The target is a bacterial protein containing a cold-shock domain (CSD). Its binding site combines the stretch from asparagine through a short helical turn to a nearby strand with the end of the chain, offering nonpolar side chains, exposed backbone and an acidic glutamate.

Target sequence: MSDRQTGTVKWFDRVKGYGFIVQAQGPELFVHHKSVNGGHAVKQLIAGQPVSYIAAEGKLGKGMQAEHVEAL

The binder is a 118-residue nanobody that starts as: QVQLQESGGGLVQAGGSLRLSCAASGYTSSITSMGWYRQAPGKEREFVAAIDKGGTTYYADSVKGRFTISRDNAKNTVYLQMNSLKPEDTAVYYCAAAVRRRGIGTYWGQGTQVTVSS

In silico complex, binder last:
Amino acid sequence: MSDRQTGTVKWFDRVKGYGFIVQAQGPELFVHHKSVNGGHAVKQLIAGQPVSYIAAEGKLGKGMQAEHVEAL
Amino acid sequence: QVQLQESGGGLVQAGGSLRLSCAASGYTSSITSMGWYRQAPGKEREFVAAIDKGGTTYYADSVKGRFTISRDNAKNTVYLQMNSLKPEDTAVYYCAAAVRRRGIGTYWGQGTQVTVSS
């Protein structure tokens, strides 16, 4: 059962729609804008922003990424 | 909808202190955290501090040890105590409320100016 974790946005590219999260432990975690919870206006992240998320393996074995990302 | 009203900004000399307040009103039951961001002219908006429902606080490295965020649960109000202010802290400070609802992520206040003179 995956638990929610807390981390900090390292950077997020608004044009490309992806970025990375600094985790408390482990490597930086990829985040795609589609995985960010929120309305149509808030699928963007701000550098330094604290977030909660679920770390999950991407489809077809594409490695770990952040899902269900929420701003704190 | 959620409405956020900031207050407490102003002009202060370096080394001084200010306390910002942000009162939330409207549909506040869905708020999961409240916090502060700031934006200096010509710069991107950056995170300053946040406090979640559980009382856990988060700070940008640049303000740790100088700023303290706190919350009055009964009033849906958060405060940012800013001590040891530096000219680099000059910015418009925005209150933000994160909301856990489908379709809505973050609400923003209109901002309050903080100016720190040397």

All structures and outcomes here are computed predictions, and none comes from an experiment. Numbering runs sequentially along each chain, without an antibody scheme.

At the start, the binder's framework supplies much of the interface. Its Y37 and W108 rest against target I46, with Y37 also hydrogen-bonding to target Q49, and its F47 covers target G48, Q49 and P50. In the binder's loops, S33 (CDR1) meets target L72, Y58 (CDR2) meets target P50 and L72, and A98 and R100 (CDR3) engage target A71 and E70, respectively.

## Candidate 1: positions 32 and 58

If the binder is edited by T32→V/Y58→D, it is predicted to bind less strongly. Binder T32 only grazes target A71, whereas the Y58 ring lies against target P50 and L72. The candidate has no reliable pose, but a short, charged aspartate plausibly suits that nonpolar patch poorly. The starting design remains the parent sequence, the best so far and the base for the next edit.

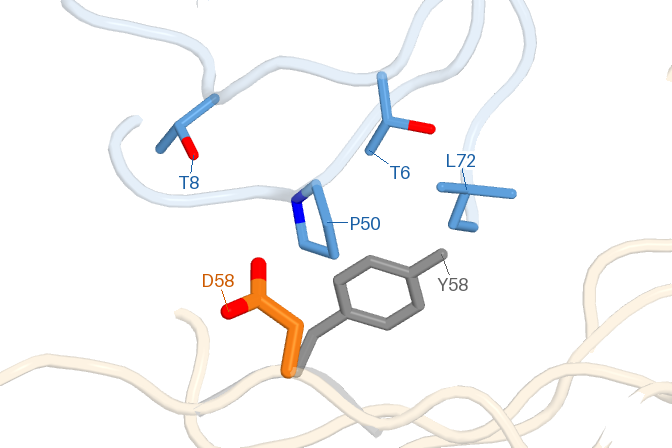
Binder Y58→D is laid onto the earlier pose near target P50 and L72, with the old side chain gray, the new one orange and target residues blue. In every panel, a dashed line is a polar contact in that particular model; a bond that most other predictions lack is treated as absent in the text.

## Candidate 2: positions 58 and 103

The prediction for Y58→L/G103→Q is weaker binding, and the edits are dropped. Leucine keeps binder position 58 nonpolar but removes the flat ring from target P50 and L72. Glutamine adds bulk where CDR3 skims target G38, G39 and H40. No dependable pose emerges, and either edit could be responsible.

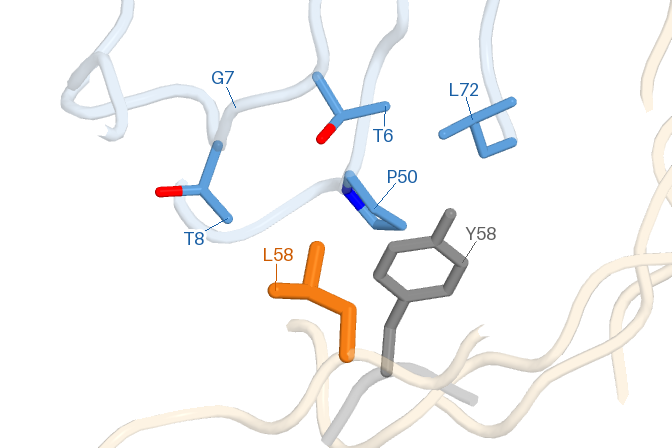
Binder Y58→L is shown with target T6, G7, T8, P50 and L72.

## Candidate 3: position 103

Swap in G103→T and the binder is expected to bind about as well as the parent sequence, which stays. Threonine gives up glycine's faint contact with target G38 to H40, while neighbouring binder I104 settles against target G38. The loss and gain may cancel.

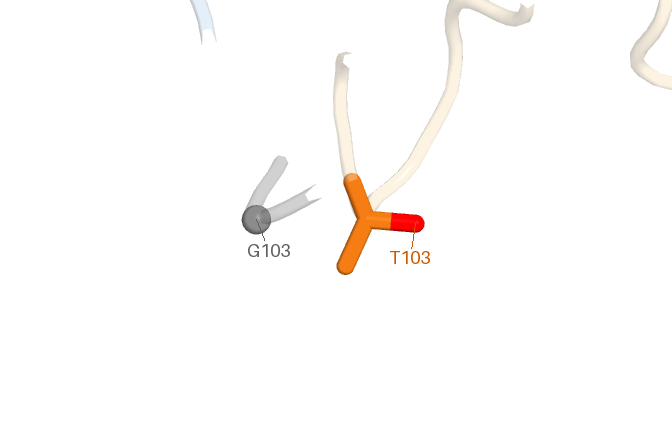
Binder G103→T is shown with the old binder laid onto the new pose and no target residue close enough to draw.

## Candidate 4: positions 104 and 105

Think of I104→L/G105→D as neutral for predicted binding. In CDR3, leucine rests on target E70 where isoleucine brushed target G38 and G39, and aspartate hardly reaches target G39. Binder F47 gains a backbone hydrogen bond to target A47, but binder S33 loses its packing against target L72. The trade appears even, and neither edit is kept.

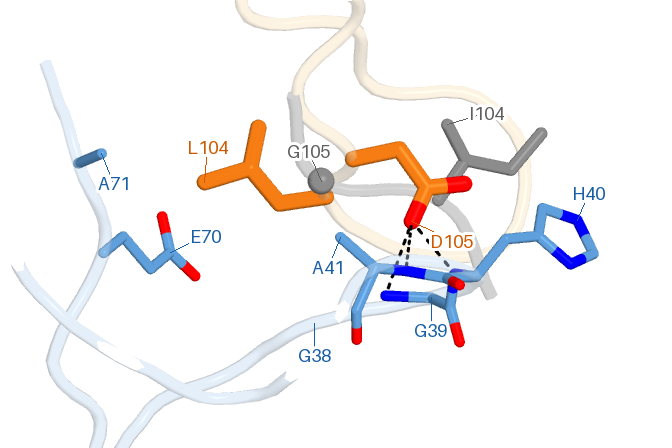
Binder I104→L/G105→D is shown near target G38, G39 and E70, with the old binder laid onto the new pose.

## Candidate 5: position 105

The G105→N candidate is modelled as a better binder than the parent sequence, and replaces it. Asparagine only brushes target G39, H40 and A41, but the pose shifts. The backbone of binder I104 now hydrogen-bonds to that of target N37 and G39, and binder F47 bonds likewise to target A47, while binder S33 loosens from target L72. The benefit seems indirect: asparagine may favor a loop shape that lets the backbones pair.

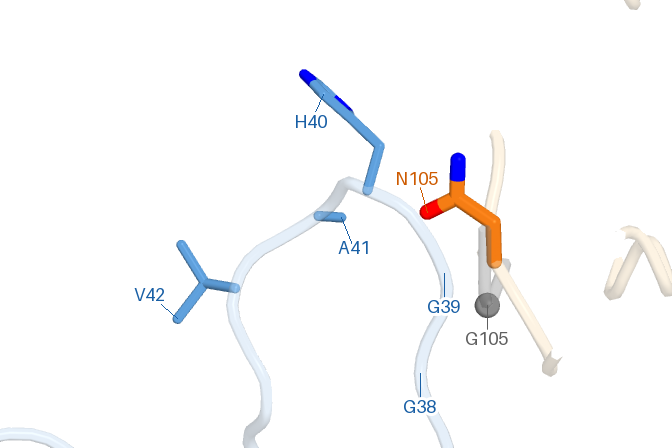
Binder G105→N is shown beside target G38 through V42.

## Candidate 6: position 104

If I104→K is tested, it is predicted to fall far behind the parent sequence. Binder I104 lies against target E70 while bonding to the target backbone. Lysine might seem a natural partner for glutamate, yet the candidate cannot be placed with confidence. The position may need compact nonpolar packing more than an opposite charge.

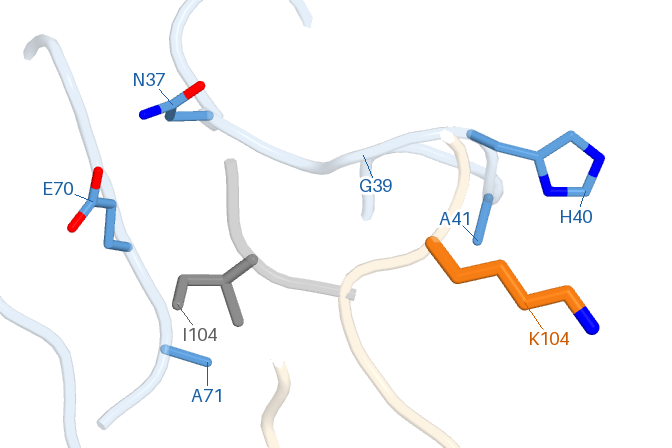
Binder I104→K is laid onto the earlier pose near target N37, G39 and E70.

## Candidate 7: positions 98 and 104

Edited by A98→V/I104→L, the binder is expected to bind more strongly, and both edits carry forward. In the parent's shifted pose, binder A98 has no stable contact, while valine just reaches target A71 and L72. Binder L104 retains the packing on target E70 and the backbone bond to target G39, though not the bond to N37. A better nonpolar fit is plausible, but neither edit can be credited alone.

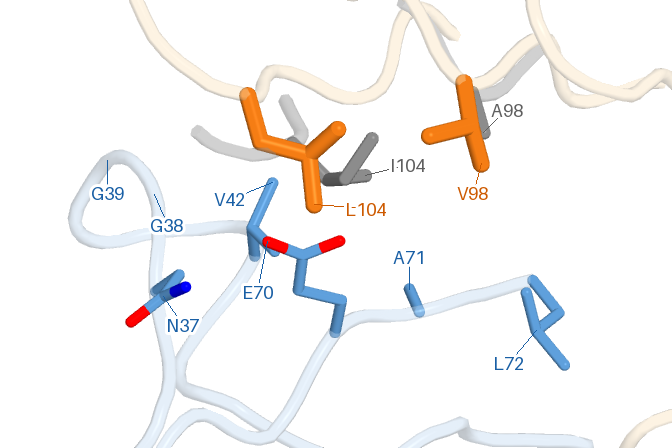
Binder A98→V/I104→L is shown with target N37, G39, E70, A71 and L72.

## Candidate 8: position 98

The computed effect of V98→F is weaker binding, so valine stays. The ring presses on target A71 but no longer reaches L72. Binder S33 regains its packing on target L72, while binder F47 loses its backbone bond to target A47. The large ring may nudge the binder out of its preferred seating.

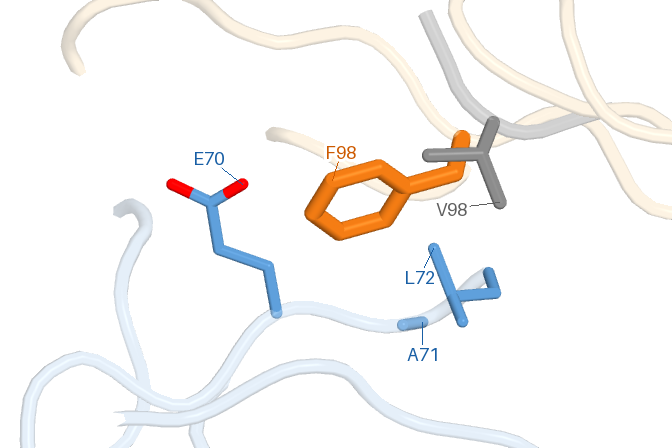
Binder V98→F is shown with target E70, A71 and L72.

## Candidate 9: positions 32 and 105

Swap in T32→I/N105→K and predicted binding ends up far weaker. In the parent sequence, T32 has no lasting target contact and N105 only skims target G39 and V42. These slight contacts do not explain the loss, and the candidate offers no trustworthy pose to inspect.

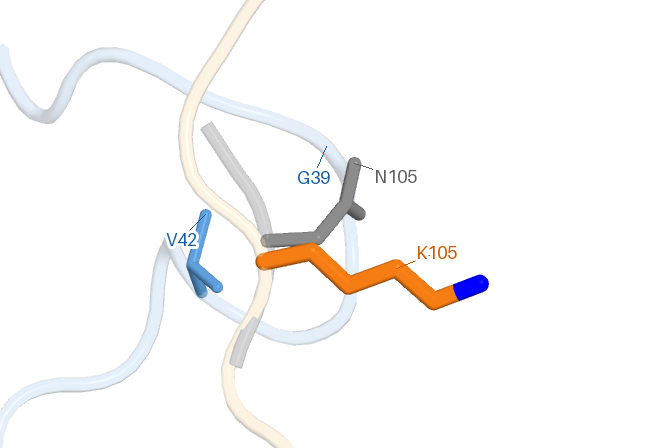
Binder N105→K is shown with target G39 and V42.

## Candidate 10: positions 33 and 58

Think of S33→E/Y58→D as a large downgrade to predicted binding. Binder S33 lightly touches target L72, and binder Y58 covers target P50 and L72. No reliable pose is found, perhaps because acidic groups are costly to pull out of water against this nonpolar surface.

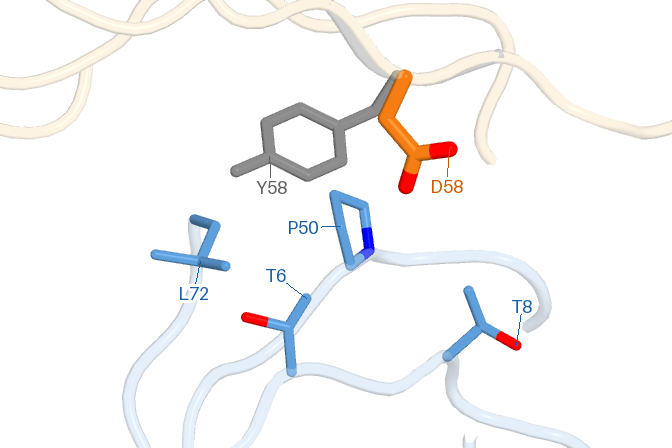
Binder Y58→D is laid onto the earlier pose near target T6, T8, P50 and L72.

## Candidate 11: positions 33 and 58

The S33→G/Y58→D candidate is modelled as a far worse binder than the parent sequence, again without a settled pose. Glycine adds neither charge nor bulk near target L72, yet the loss persists. Suspicion falls on the shared removal of the binder's Y58 ring, although that edit is never made alone.

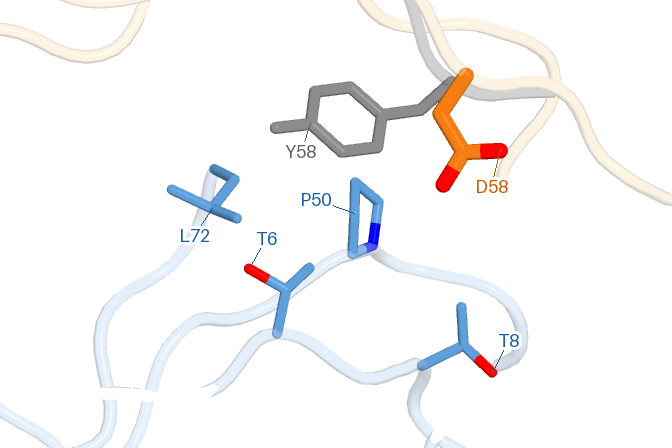
Binder Y58→D is overlaid on the earlier pose beside target T6, T8, P50 and L72.

## Candidate 12: positions 98 and 105

If V98→I/N105→S is tested, it is expected to come out about level with the parent sequence, which is retained. Binder I98 sits firmly against target A71 and L72, which valine only grazes. Serine keeps a light touch on target V42 but loses G39. Better packing might be offset by losing asparagine, or both edits may matter little.

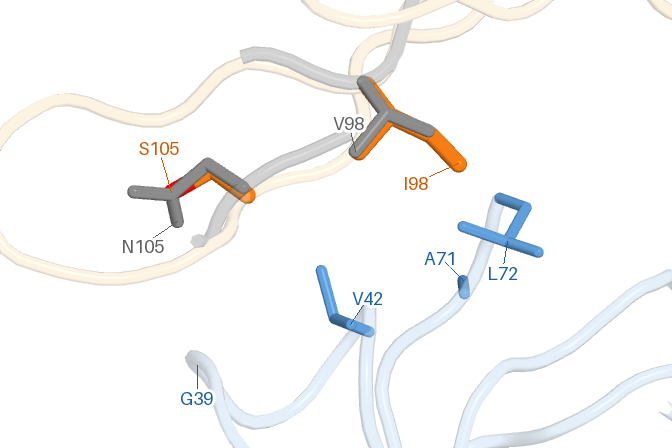
Binder V98→I/N105→S is shown with target G39, V42, A71 and L72.

## Candidate 13: positions 33 and 106

If the binder is edited by S33→V/T106→V, it is predicted to bind much less strongly. Both edits replace small hydroxyl-bearing side chains, which lie at the fringe of target L72 and V42, respectively. Valine looks reasonable beside such nonpolar partners, but no convincing pose results, and the contacts leave the loss unexplained.

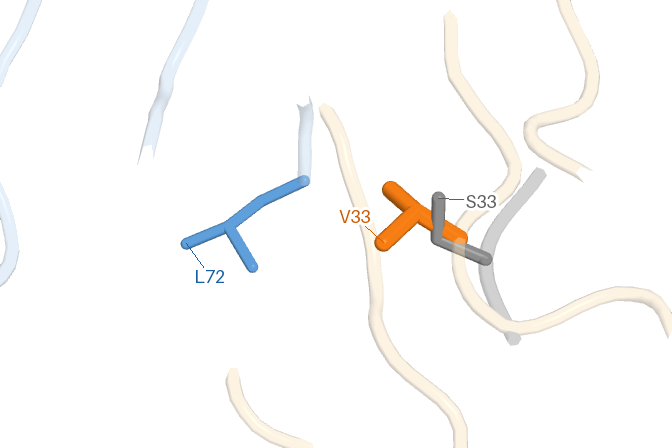
Binder S33→V is shown with target L72.

## Candidate 14: positions 104 and 105

The prediction for L104→F/N105→F is sharply weakened binding. Binder F104 keeps the backbone bond to target G39 and the packing on target E70, while binder F105 leans on target G39 more fully than asparagine does. The contacts do not account for the drop, though adjacent bulky rings may strain CDR3.

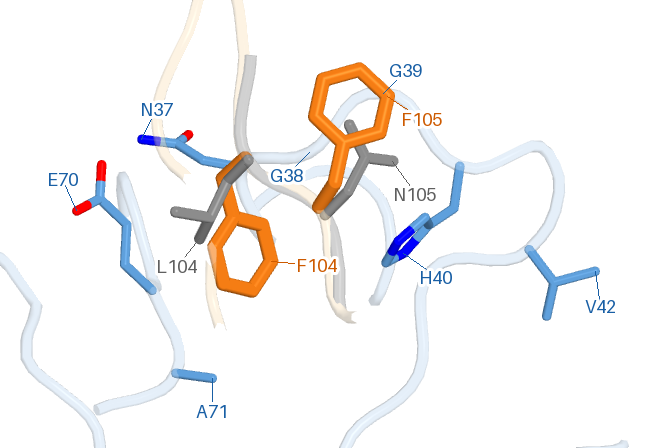
Binder L104→F/N105→F is shown with target N37 through H40, V42, E70 and A71.

## Candidate 15: positions 98 and 106

Swap in V98→I/T106→I and predicted binding ends up far stronger, making this the parent sequence. Glancing contacts become real packing: binder I98 against target A71 and L72, and binder I106 against target A41 and V42 in the helical turn. Isoleucine probably supplies the reach to bury these nonpolar surfaces. Candidate 12 carries I98 without a gain, which hints at a role for I106, but neither edit is isolated.

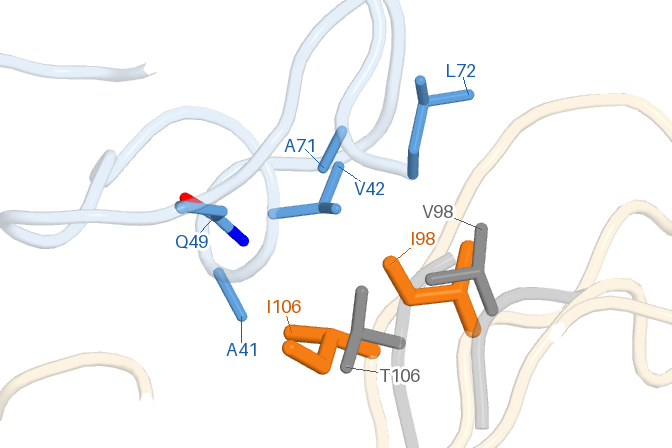
Binder V98→I/T106→I is shown with target A41, V42, Q49, A71 and L72.

## Candidate 16: positions 98 and 106

Think of I98→V/I106→R as a major downgrade to computed binding. Valine retreats to a light touch on target A71 and L72, and arginine keeps target V42 but loses A41. Binder Y37 also loses its hydrogen bond to target Q49. Thinner packing and a charge beside a nonpolar patch may both contribute.

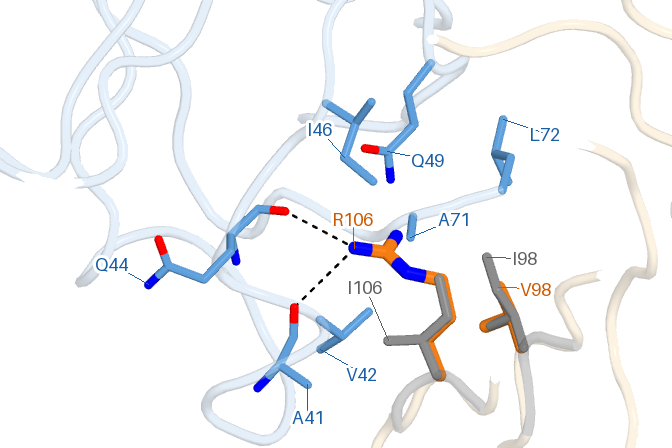
Binder I98→V/I106→R is shown with target A41, V42, Q49, A71 and L72.

## Candidate 17: position 100

The R100→Y candidate is modelled as a much worse binder than the parent sequence. Binder R100 forms a salt bridge with target E70, which uncharged tyrosine cannot reproduce. The pose becomes uncertain, suggesting that the charge pair helps anchor CDR3.

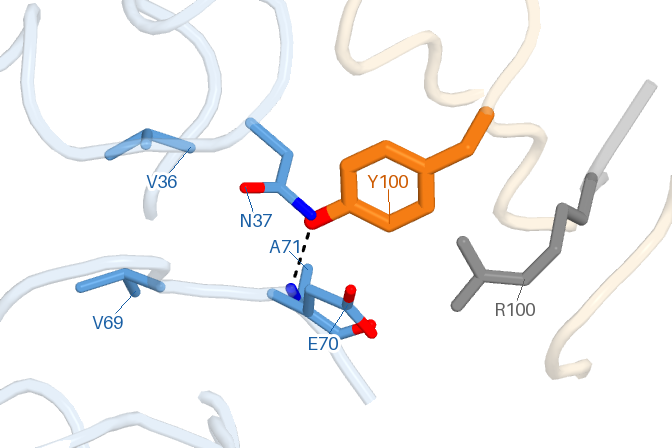
Binder R100→Y is shown with target V36, N37, V69, E70 and A71.

## Candidate 18: position 100

If R100→N is tested, it is predicted to come out far behind the parent sequence. The short, neutral asparagine loses the salt bridge to target E70 and finds no consistent contact. Since a large ring and a small amide both fare badly, arginine's charge and reach are the likely requirements.

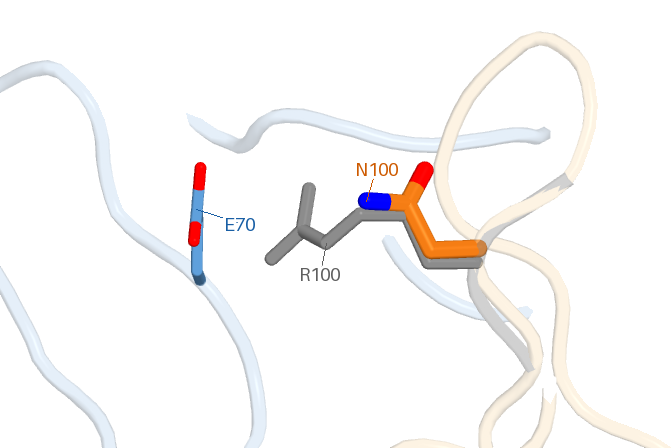
Binder R100→N is shown with target E70.

## The resulting design

Candidate 15 is the best overall, carrying A98→I/I104→L/G105→N/T106→I relative to the start, all in CDR3. It is predicted to bind far better than the starting design, with a confidently modelled interface.

Final sequence: QVQLQESGGGLVQAGGSLRLSCAASGYTSSITSMGWYRQAPGKEREFVAAIDKGGTTYYADSVKGRFTISRDNAKNTVYLQMNSLKPEDTAVYYCAAIVRRRGLNIYWGQGTQVTVSS

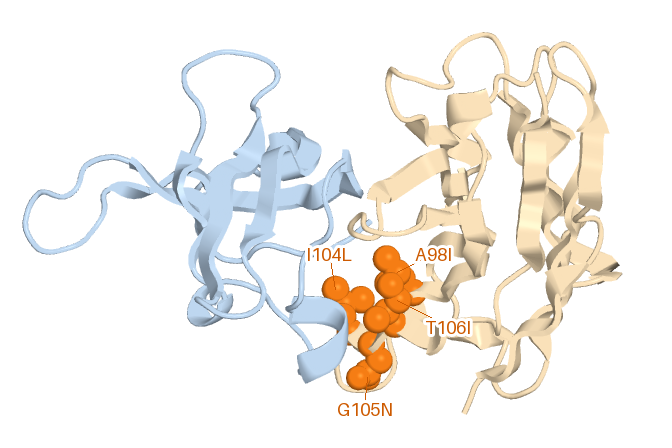
The whole final complex shows the target in pale blue and the binder in pale orange, with side chains that differ from the start as orange spheres.

## What this target wants

The predictions favor an aromatic binder face over the target's I46 to P50 stretch. Binder Y37, F47 and W108 provide it, although no edit probes them, and binder Y58 extends it across target P50 and L72.

In CDR3, they favor medium-sized aliphatic side chains: I98 on target A71 and L72, L104 on target E70, and I106 on target A41 and V42. Binder R100 supplies the positive partner for target E70, and binder N105 appears to support the backbone pairing of position 104 with target G39.

Within the binder, the predictions argue against replacing R100, or placing lysine at 104 or phenylalanine at 98. Paired edits also warn, less specifically, against losing Y58, altering T32 or S33, putting rings at both 104 and 105, and adding positive charge at 105 or 106.